# Minibinder design against limonene-1,2-epoxide hydrolase

The target is limonene-1,2-epoxide hydrolase from Actinomycetota.

Target sequence: MSEPHVSPEPPASSGPDPKPNPGPDSGTDTDTSSASEPRAVVRAFLTALERLDADAALALVSDDVVYQNVPLPPARGRVAVEKQLRWMLRHGTGFEARIHHLAADGPVVLTERTDVLRAGSWEAEFWVCGTFEVRDGRVVLWRDYFDWATFLAASARGAGRALFFQAAAAVAARRRNSP

Starting binder sequence: DDFGRFFDDELERFKKNKDSLSPEELAEEMLSILSRLAKKAKSDGRSPEERGGLIFVYFMVKLQYANADN

Modelled complex:
Amino acid sequence: MSEPHVSPEPPASSGPDPKPNPGPDSGTDTDTSSASEPRAVVRAFLTALERLDADAALALVSDDVVYQNVPLPPARGRVAVEKQLRWMLRHGTGFEARIHHLAADGPVVLTERTDVLRAGSWEAEFWVCGTFEVRDGRVVLWRDYFDWATFLAASARGAGRALFFQAAAAVAARRRNSP
Amino acid sequence: DDFGRFFDDELERFKKNKDSLSPEELAEEMLSILSRLAKKAKSDGRSPEERGGLIFVYFMVKLQYANADN
């Protein structure tokens, strides 16, 4: 499992500080912000999804974002992606992104994950590799690669698990309410 | 069981055909498979939870496809 849902960014301890204008002698540590670092942005985005917090996730999404589950056609633009994410997080009851590996190449973040989708007792688990691109602290690309047959099998296996739990509940109810 | 056998047949057909499909055809095929699985689950008297999960995936795929810009 990925790490707990503790915020990956350190809390800001200071209020707004006036920053001096960058002068001709600026060469100091101006690029050390961890909150906008591409890996940190991706971790925060996935964490927001795991918390089912659509507002937090969408705050990290650019207006020109592209979301794709390869080889399906991509969804382009914040409006389209927001509609899909809000639907998923309203109607699903859980999401996990178990990160196995996460590495950055400049603004691009490559992930290997096991994702889990939940809707009540239904659960589908599948392996996925995903490419993110981050610009100005926001996700501009979320492109996932996974096997379609594996995705369908996981979806059907999730249905079988839901049936098992429902059968157990039905047996218990029958014992209480025998006509 | 009948649902498992029905799904196995759907999966085998999908595996044989998926590499010959365009992205749009693949989305339509996946939507068709998920719809048939949900209908089979209903006709076999499966629980609302079982059908609900399949319907959830159906709409996830449908929304991705409907929001595509091609």

All structures and binding effects here are computed, and only experiments could confirm them.

## 1. N67I

For binding to the target, N67I is predicted to be very harmful. In the starting binder, N67 on helix 3 rests against target A80 and hydrogen bonds to its backbone. Isoleucine cannot make that bond, and its branched side chain may fit poorly here. The variant has no reliable placement on the target, so the cause is uncertain. N67 stays.

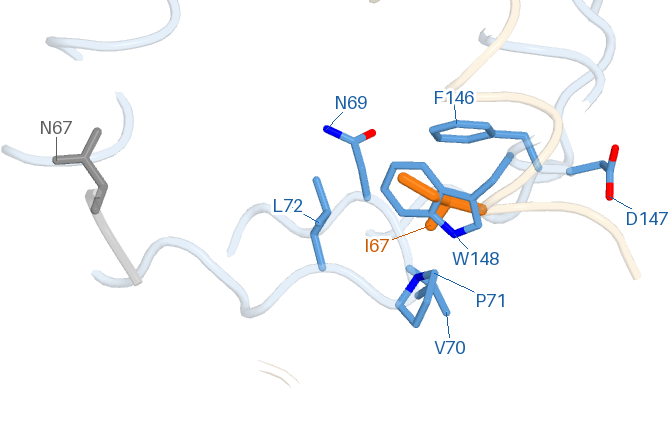
N67I overlaid on the earlier pose near target N69, P71, L72 and W148, with the old side chain gray, the new one orange and target residues blue. In every panel, a dashed line is a polar contact in that particular model; only those that persist from model to model count as bonds in the text.

## 2. Y65F

The short version for Y65F: likely no change in predicted binding. Both rings lie against target P73 from helix 3, which suggests that the tyrosine hydroxyl adds little. Binder Q64 gains contacts with target Y67 and Q84, without evident benefit. The starting design is kept.

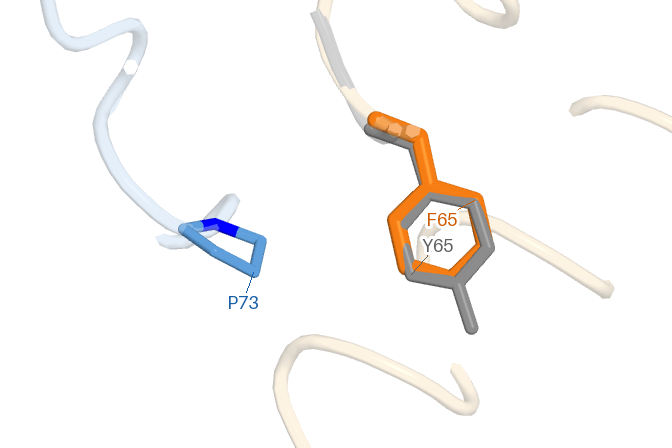
Y65F beside target P73.

## 3. M30G, E49G, L54S

Together, M30G, E49G and L54S are predicted to be strongly unfavorable for binding. Binder M30, on helix 2, lies against target W148. On helix 3, E49 grazes target S121, W122 and Q166, and L54 grazes S155. The variant finds no convincing pose and is dropped. Removing hydrophobic bulk and putting glycines into two helices could each do damage, but their effects cannot be separated.

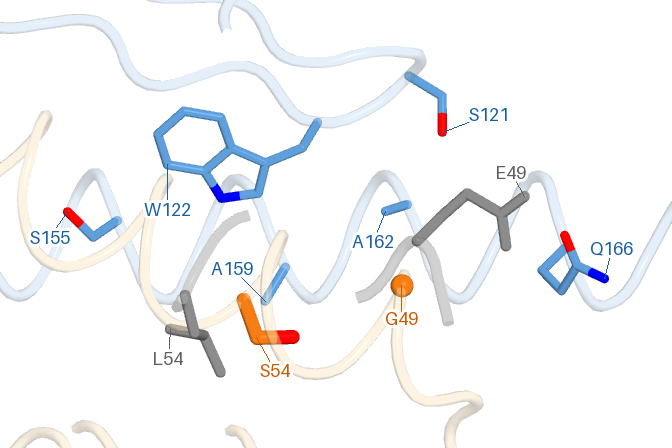
E49G and L54S overlaid on the earlier pose near target S121, W122 and S155.

## 4. R46L

The R46L variant is predicted to bind the target about as well as the best design so far. Neither side chain at this binder loop position keeps a stable contact, which probably explains the tolerance. Other contacts shuffle: binder E50, for example, trades target A159 for A162 and Q166. The mutation is not kept.

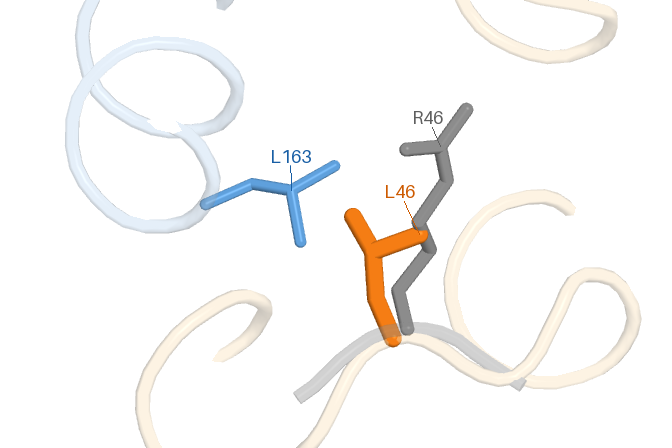
R46L with target L163.

## 5. L11E

The modelled complex with the L11E variant is about as tight as that of the best design so far. Binder L11, on helix 1, sits against target A149, whereas glutamate only brushes A149 and A153. Tolerance of a charge suggests an edge position where water can reach the side chain. L11 stays.

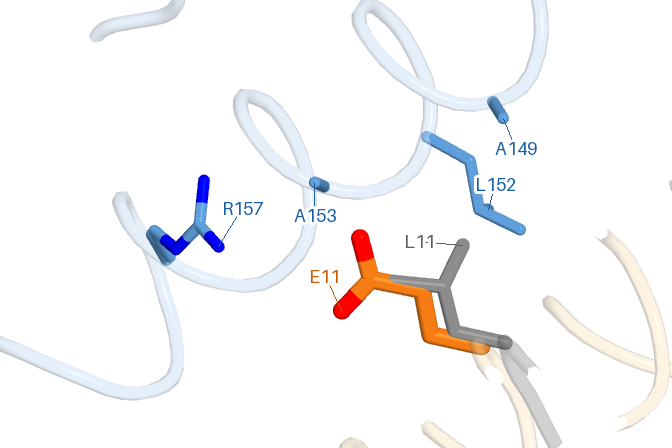
L11E near target A149, L152, A153 and R157.

## 6. E50D, V57T, N67R

Predicted binding, given E50D, V57T and N67R, drops. All three are on binder helix 3. The shorter D50 loses target A159 and only skims L163. T57 keeps target F151 but exchanges W122 for S155, putting a hydroxyl where valine offered a nonpolar surface to two aromatic rings. R67 loses the hydrogen bond to target A80 and finds no lasting partner. Any of these could contribute, and none is kept.

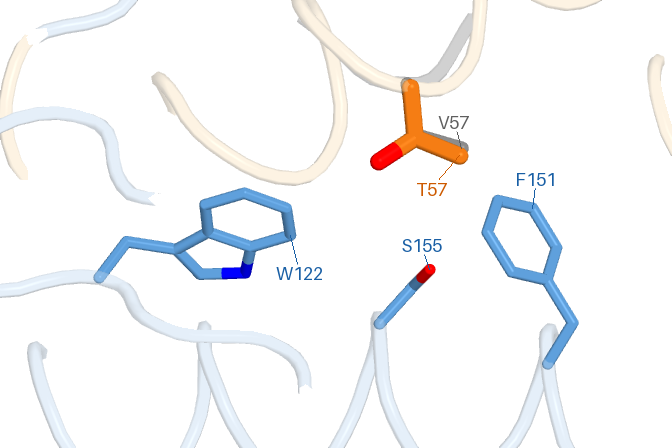
V57T among target W122, F151 and S155.

## 7. L11I, F14P, S47D

For binding to the target, the combination of L11I, F14P and S47D is predicted to be inconsequential. On binder helix 1, P14 gives up the contacts of F14 with target W148, A149 and L152. However, I11 touches both A149 and L152, and binder V61 reaches W148, which may compensate. In the loop, D47 loses only a faint contact with target L163. The starting design remains the best design so far.

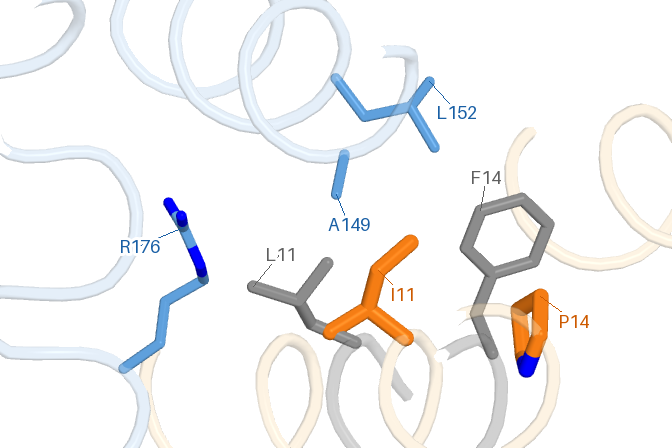
L11I and F14P, with the old binder overlaid on the new pose, near target A149 and L152.

## 8. F3Y

The short version for F3Y: likely better binding, by prediction. F3, near the start of binder helix 1, has no consistent target contact, while Y3 just reaches target A156. The added hydroxyl could offer a polar interaction at the rim, although so light a contact does not fully explain the gain. This becomes the best design so far.

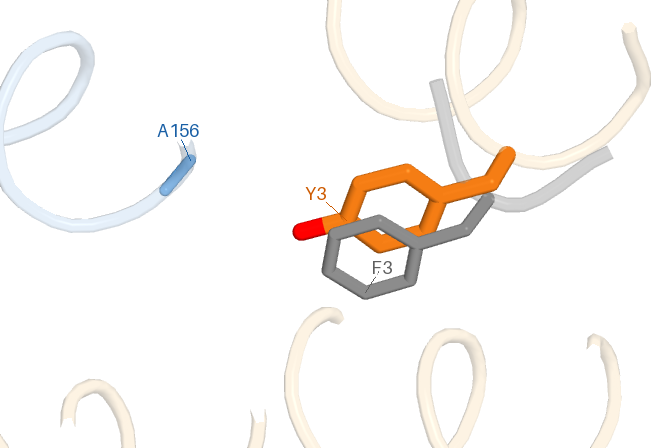
F3Y beside target A156.

## 9. Q64I

Q64I is predicted to be strongly unfavorable for binding. Binder Q64, on helix 3, hydrogen bonds to target N69 and lies against Q84. Isoleucine removes the amide, and the variant has no dependable pose. With the rest of this binder unchanged, the hydrogen bond may be needed to position the helix. The mutation is not adopted here.

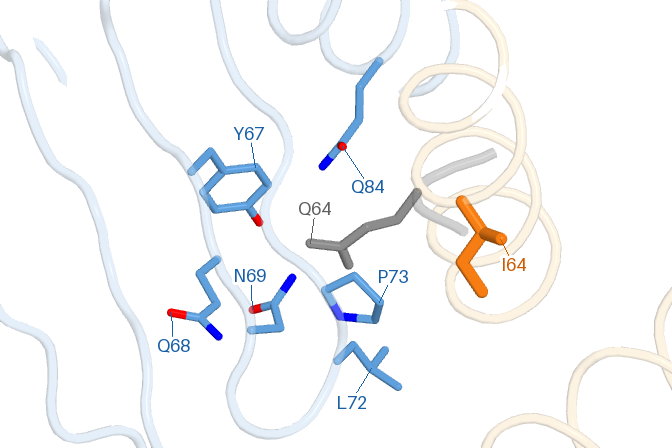
Q64I among target Y67, N69, L72 and Q84.

## 10. I33V, E49S, Q64I

The variant with I33V, E49S and Q64I is predicted to bind the target far worse. I33V shortens a helix 2 side chain that meets target L152, and E49S removes a charge near target S121 and W122. No reliable complex emerges. Q64I alone already has this effect, so the result says little about the other two. All three are set aside.

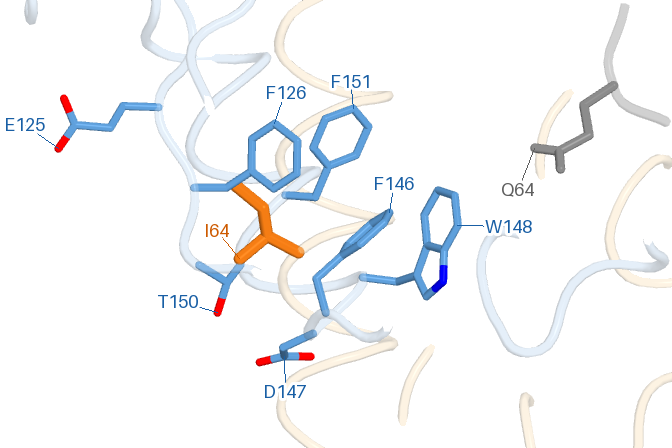
Q64I overlaid on the earlier pose near target F146, W148 and F151.

## 11. F14D, V57Y, Q64W

The modelled complex with F14D, V57Y and Q64W is far less tight than that of the best design so far. Aspartate brings a charge to the nonpolar patch of target W148, A149 and L152. Tyrosine may crowd target W122 and F151, and tryptophan replaces the amide bonded to target N69 with a bulky ring. Without a trustworthy pose these remain possibilities, and the variant is discarded.

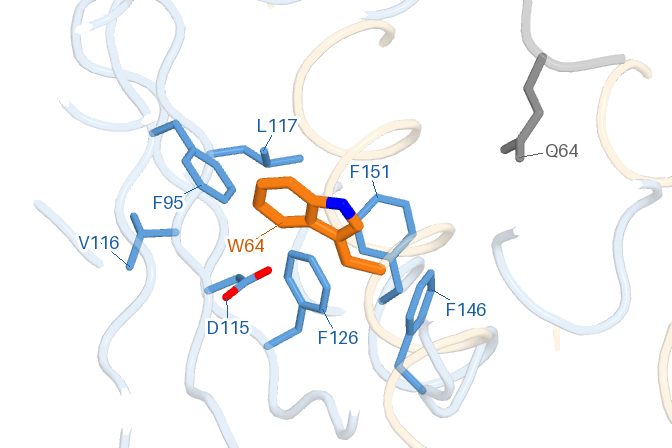
Q64W overlaid on the earlier pose near target F95, L117, F126 and F151.

## 12. Y3F, F59W, A68S

Predicted binding, given Y3F, F59W and A68S, drops. Y3F undoes the earlier gain, although the ring still skims target A156. On binder helix 3, W59 keeps the contact of F59 with target W87, S68 loses that of A68 with target P73, and L63 slips off target K83 and Q84. The reversion plausibly accounts for some of the decline, but the shares are unknown. The F3Y design stands.

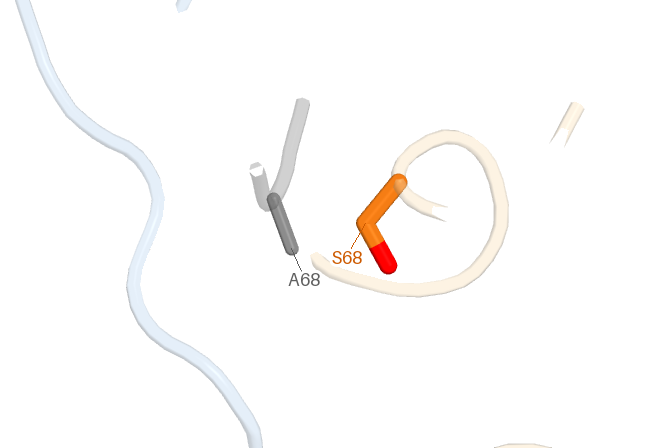
A68S, with the old binder overlaid on the new pose and no target residue close enough to draw.

## 13. L26I, L37E, A68S

For binding to the target, the combination of L26I, L37E and A68S is predicted to be very harmful. Binder L26 and A68 meet target P71 and P73, respectively, while L37 on helix 2 lightly touches target L152. The variant cannot be placed with confidence and is dropped. Design 12 holds a pose with A68S, so suspicion falls more on helix 2, where glutamate might disturb a hydrophobic face.

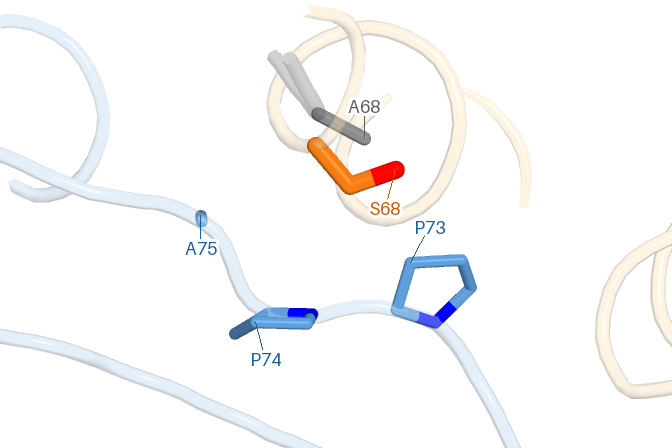
A68S near target P73, P74 and A75.

## 14. L34I, Q64N, N67V

The short version for L34I, Q64N and N67V: likely much worse predicted binding. L34I moves the branch of a helix 2 side chain that contacts target L152. Q64N shortens the amide's reach toward target N69, and N67V removes the group that bonds to the backbone of target A80. No credible pose results, echoing N67I, though no single mutation can be blamed. None is kept.

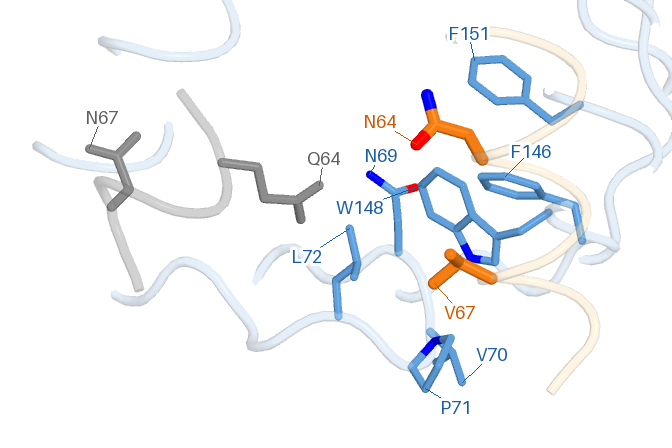
Q64N and N67V overlaid on the earlier pose near target N69, P71, L72 and W148.

## 15. L63M

L63M is predicted to be neutral for binding. Both side chains contact target K83, Q84 and W87 from helix 3, so a flexible hydrophobic residue of similar size seems to serve equally well. Binder Q64 gains backbone hydrogen bonds to target Y67 and P73, while M60 loses target M88. L63 stays.

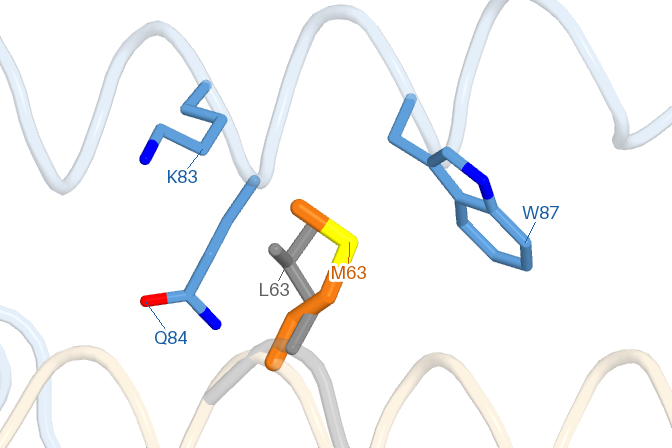
L63M against target K83, Q84 and W87.

## 16. E50V, M60L, Q64I

The variant with E50V, M60L and Q64I is predicted to bind the target far better. V50 leaves target A159 and lightly touches W122 and A156. L60 keeps target W87 but loses M88 and L117. I64 gives up the hydrogen bond to target N69 and nestles against L72 and Q84, while binder Y65 picks up P73.

Q64I is very damaging alone, so its effect depends on E50V, M60L or both. Position 60 lies one helical turn away, and leucine there may let helix 3 settle where isoleucine fits. All three are carried into the new best design so far.

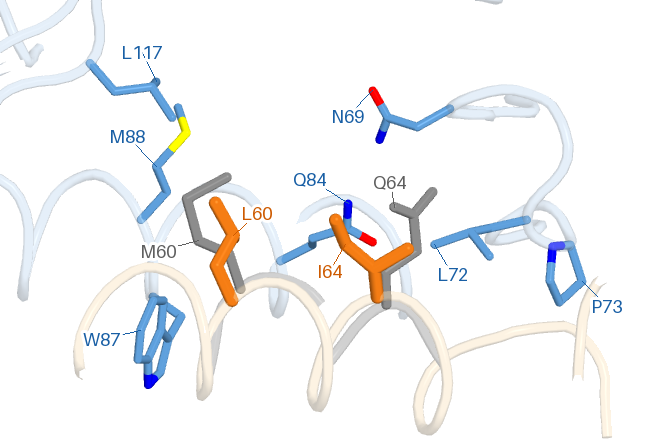
Q64I and M60L near target N69, L72, Q84, W87 and M88.

## 17. L11V, M30I, E49S

The modelled complex with L11V, M30I and E49S is tighter than that of the best design so far. V11 keeps target A153 and releases A149. I30 keeps target W148 and trades L152 for L72, while the short S49 hydrogen bonds to target S121, which glutamate only grazed. Binder P23, E24 and A27 gain contacts on the target's L72–P73 loop, although binder K18 loses a salt bridge to target D147. Closer seating of helix 2 and the new hydrogen bond may both help. All three mutations are kept.

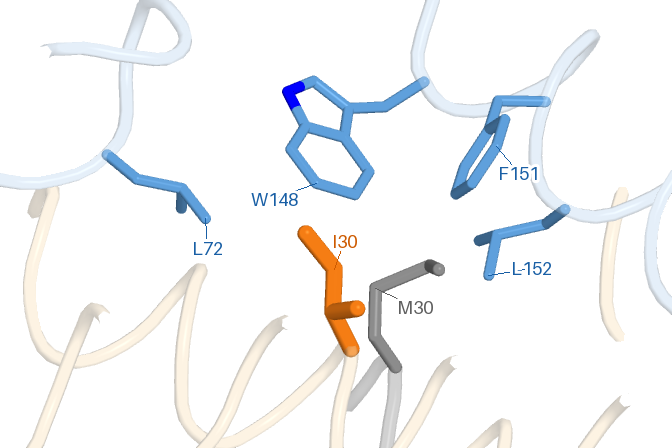
M30I among target L72, W148, F151 and L152.

## 18. L37F, F59G, L63E

Predicted binding, given L37F, F59G and L63E, drops. F37 adds contact with target L152 and A156, but G59 has no side chain to cover target W87. E63 still meets target Q84 and W87, now placing a charge beside the indole. Poorer hydrophobic cover of W87, or a less stable helix 3, may outweigh the added contact. The variant is not kept.

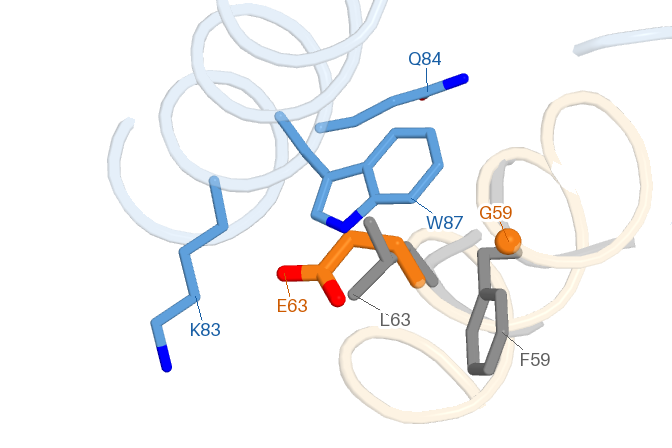
L63E and F59G near target K83, Q84 and W87.

## The resulting binder

Design 17 is the best overall, carrying F3Y, L11V, M30I, E49S, E50V, M60L and Q64I. It has a confidently modelled interface and far better predicted binding than the start.

Final binder sequence: DDYGRFFDDEVERFKKNKDSLSPEELAEEILSILSRLAKKAKSDGRSPSVRGGLIFVYFLVKLIYANADN

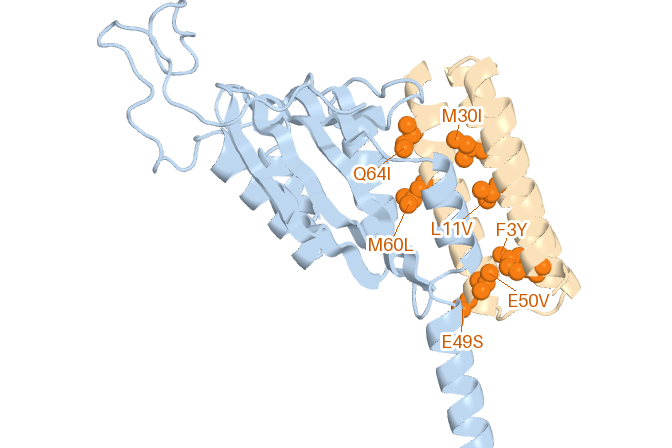
The final complex, with the target pale blue, the binder pale orange and side chains that differ from the start as orange spheres.

## What this target wants from a binder

The predictions favor a largely hydrophobic face centered on binder helix 3. Aromatic F56 and F59 and aliphatic L60 and L63 surround target W87, with methionine also tolerated at 63. Small, nonpolar V57 meets target W122 and F151. I64 suits target Y67 and Q84, but is favored only in designs that also carry V50 and L60.

On binder helix 2, aliphatic residues at 26, 30, 33 and 34 cover target P71, L72, W148 and L152. At the rim, the models favor tyrosine at binder position 3 and accommodate serine at 49, which in the final complex hydrogen bond to the target A156 backbone and to S121, respectively. Every replacement of binder N67, beside target A80, comes in a poorer design, so asparagine is the safer choice. Binder positions 11, 46 and 65 tolerate the changes tried.

The predictions argue against changing Q64 to isoleucine in isolation. More tentatively, since these mutations come in groups, they disfavor glycines in the contacting helices and acidic residues on the hydrophobic face.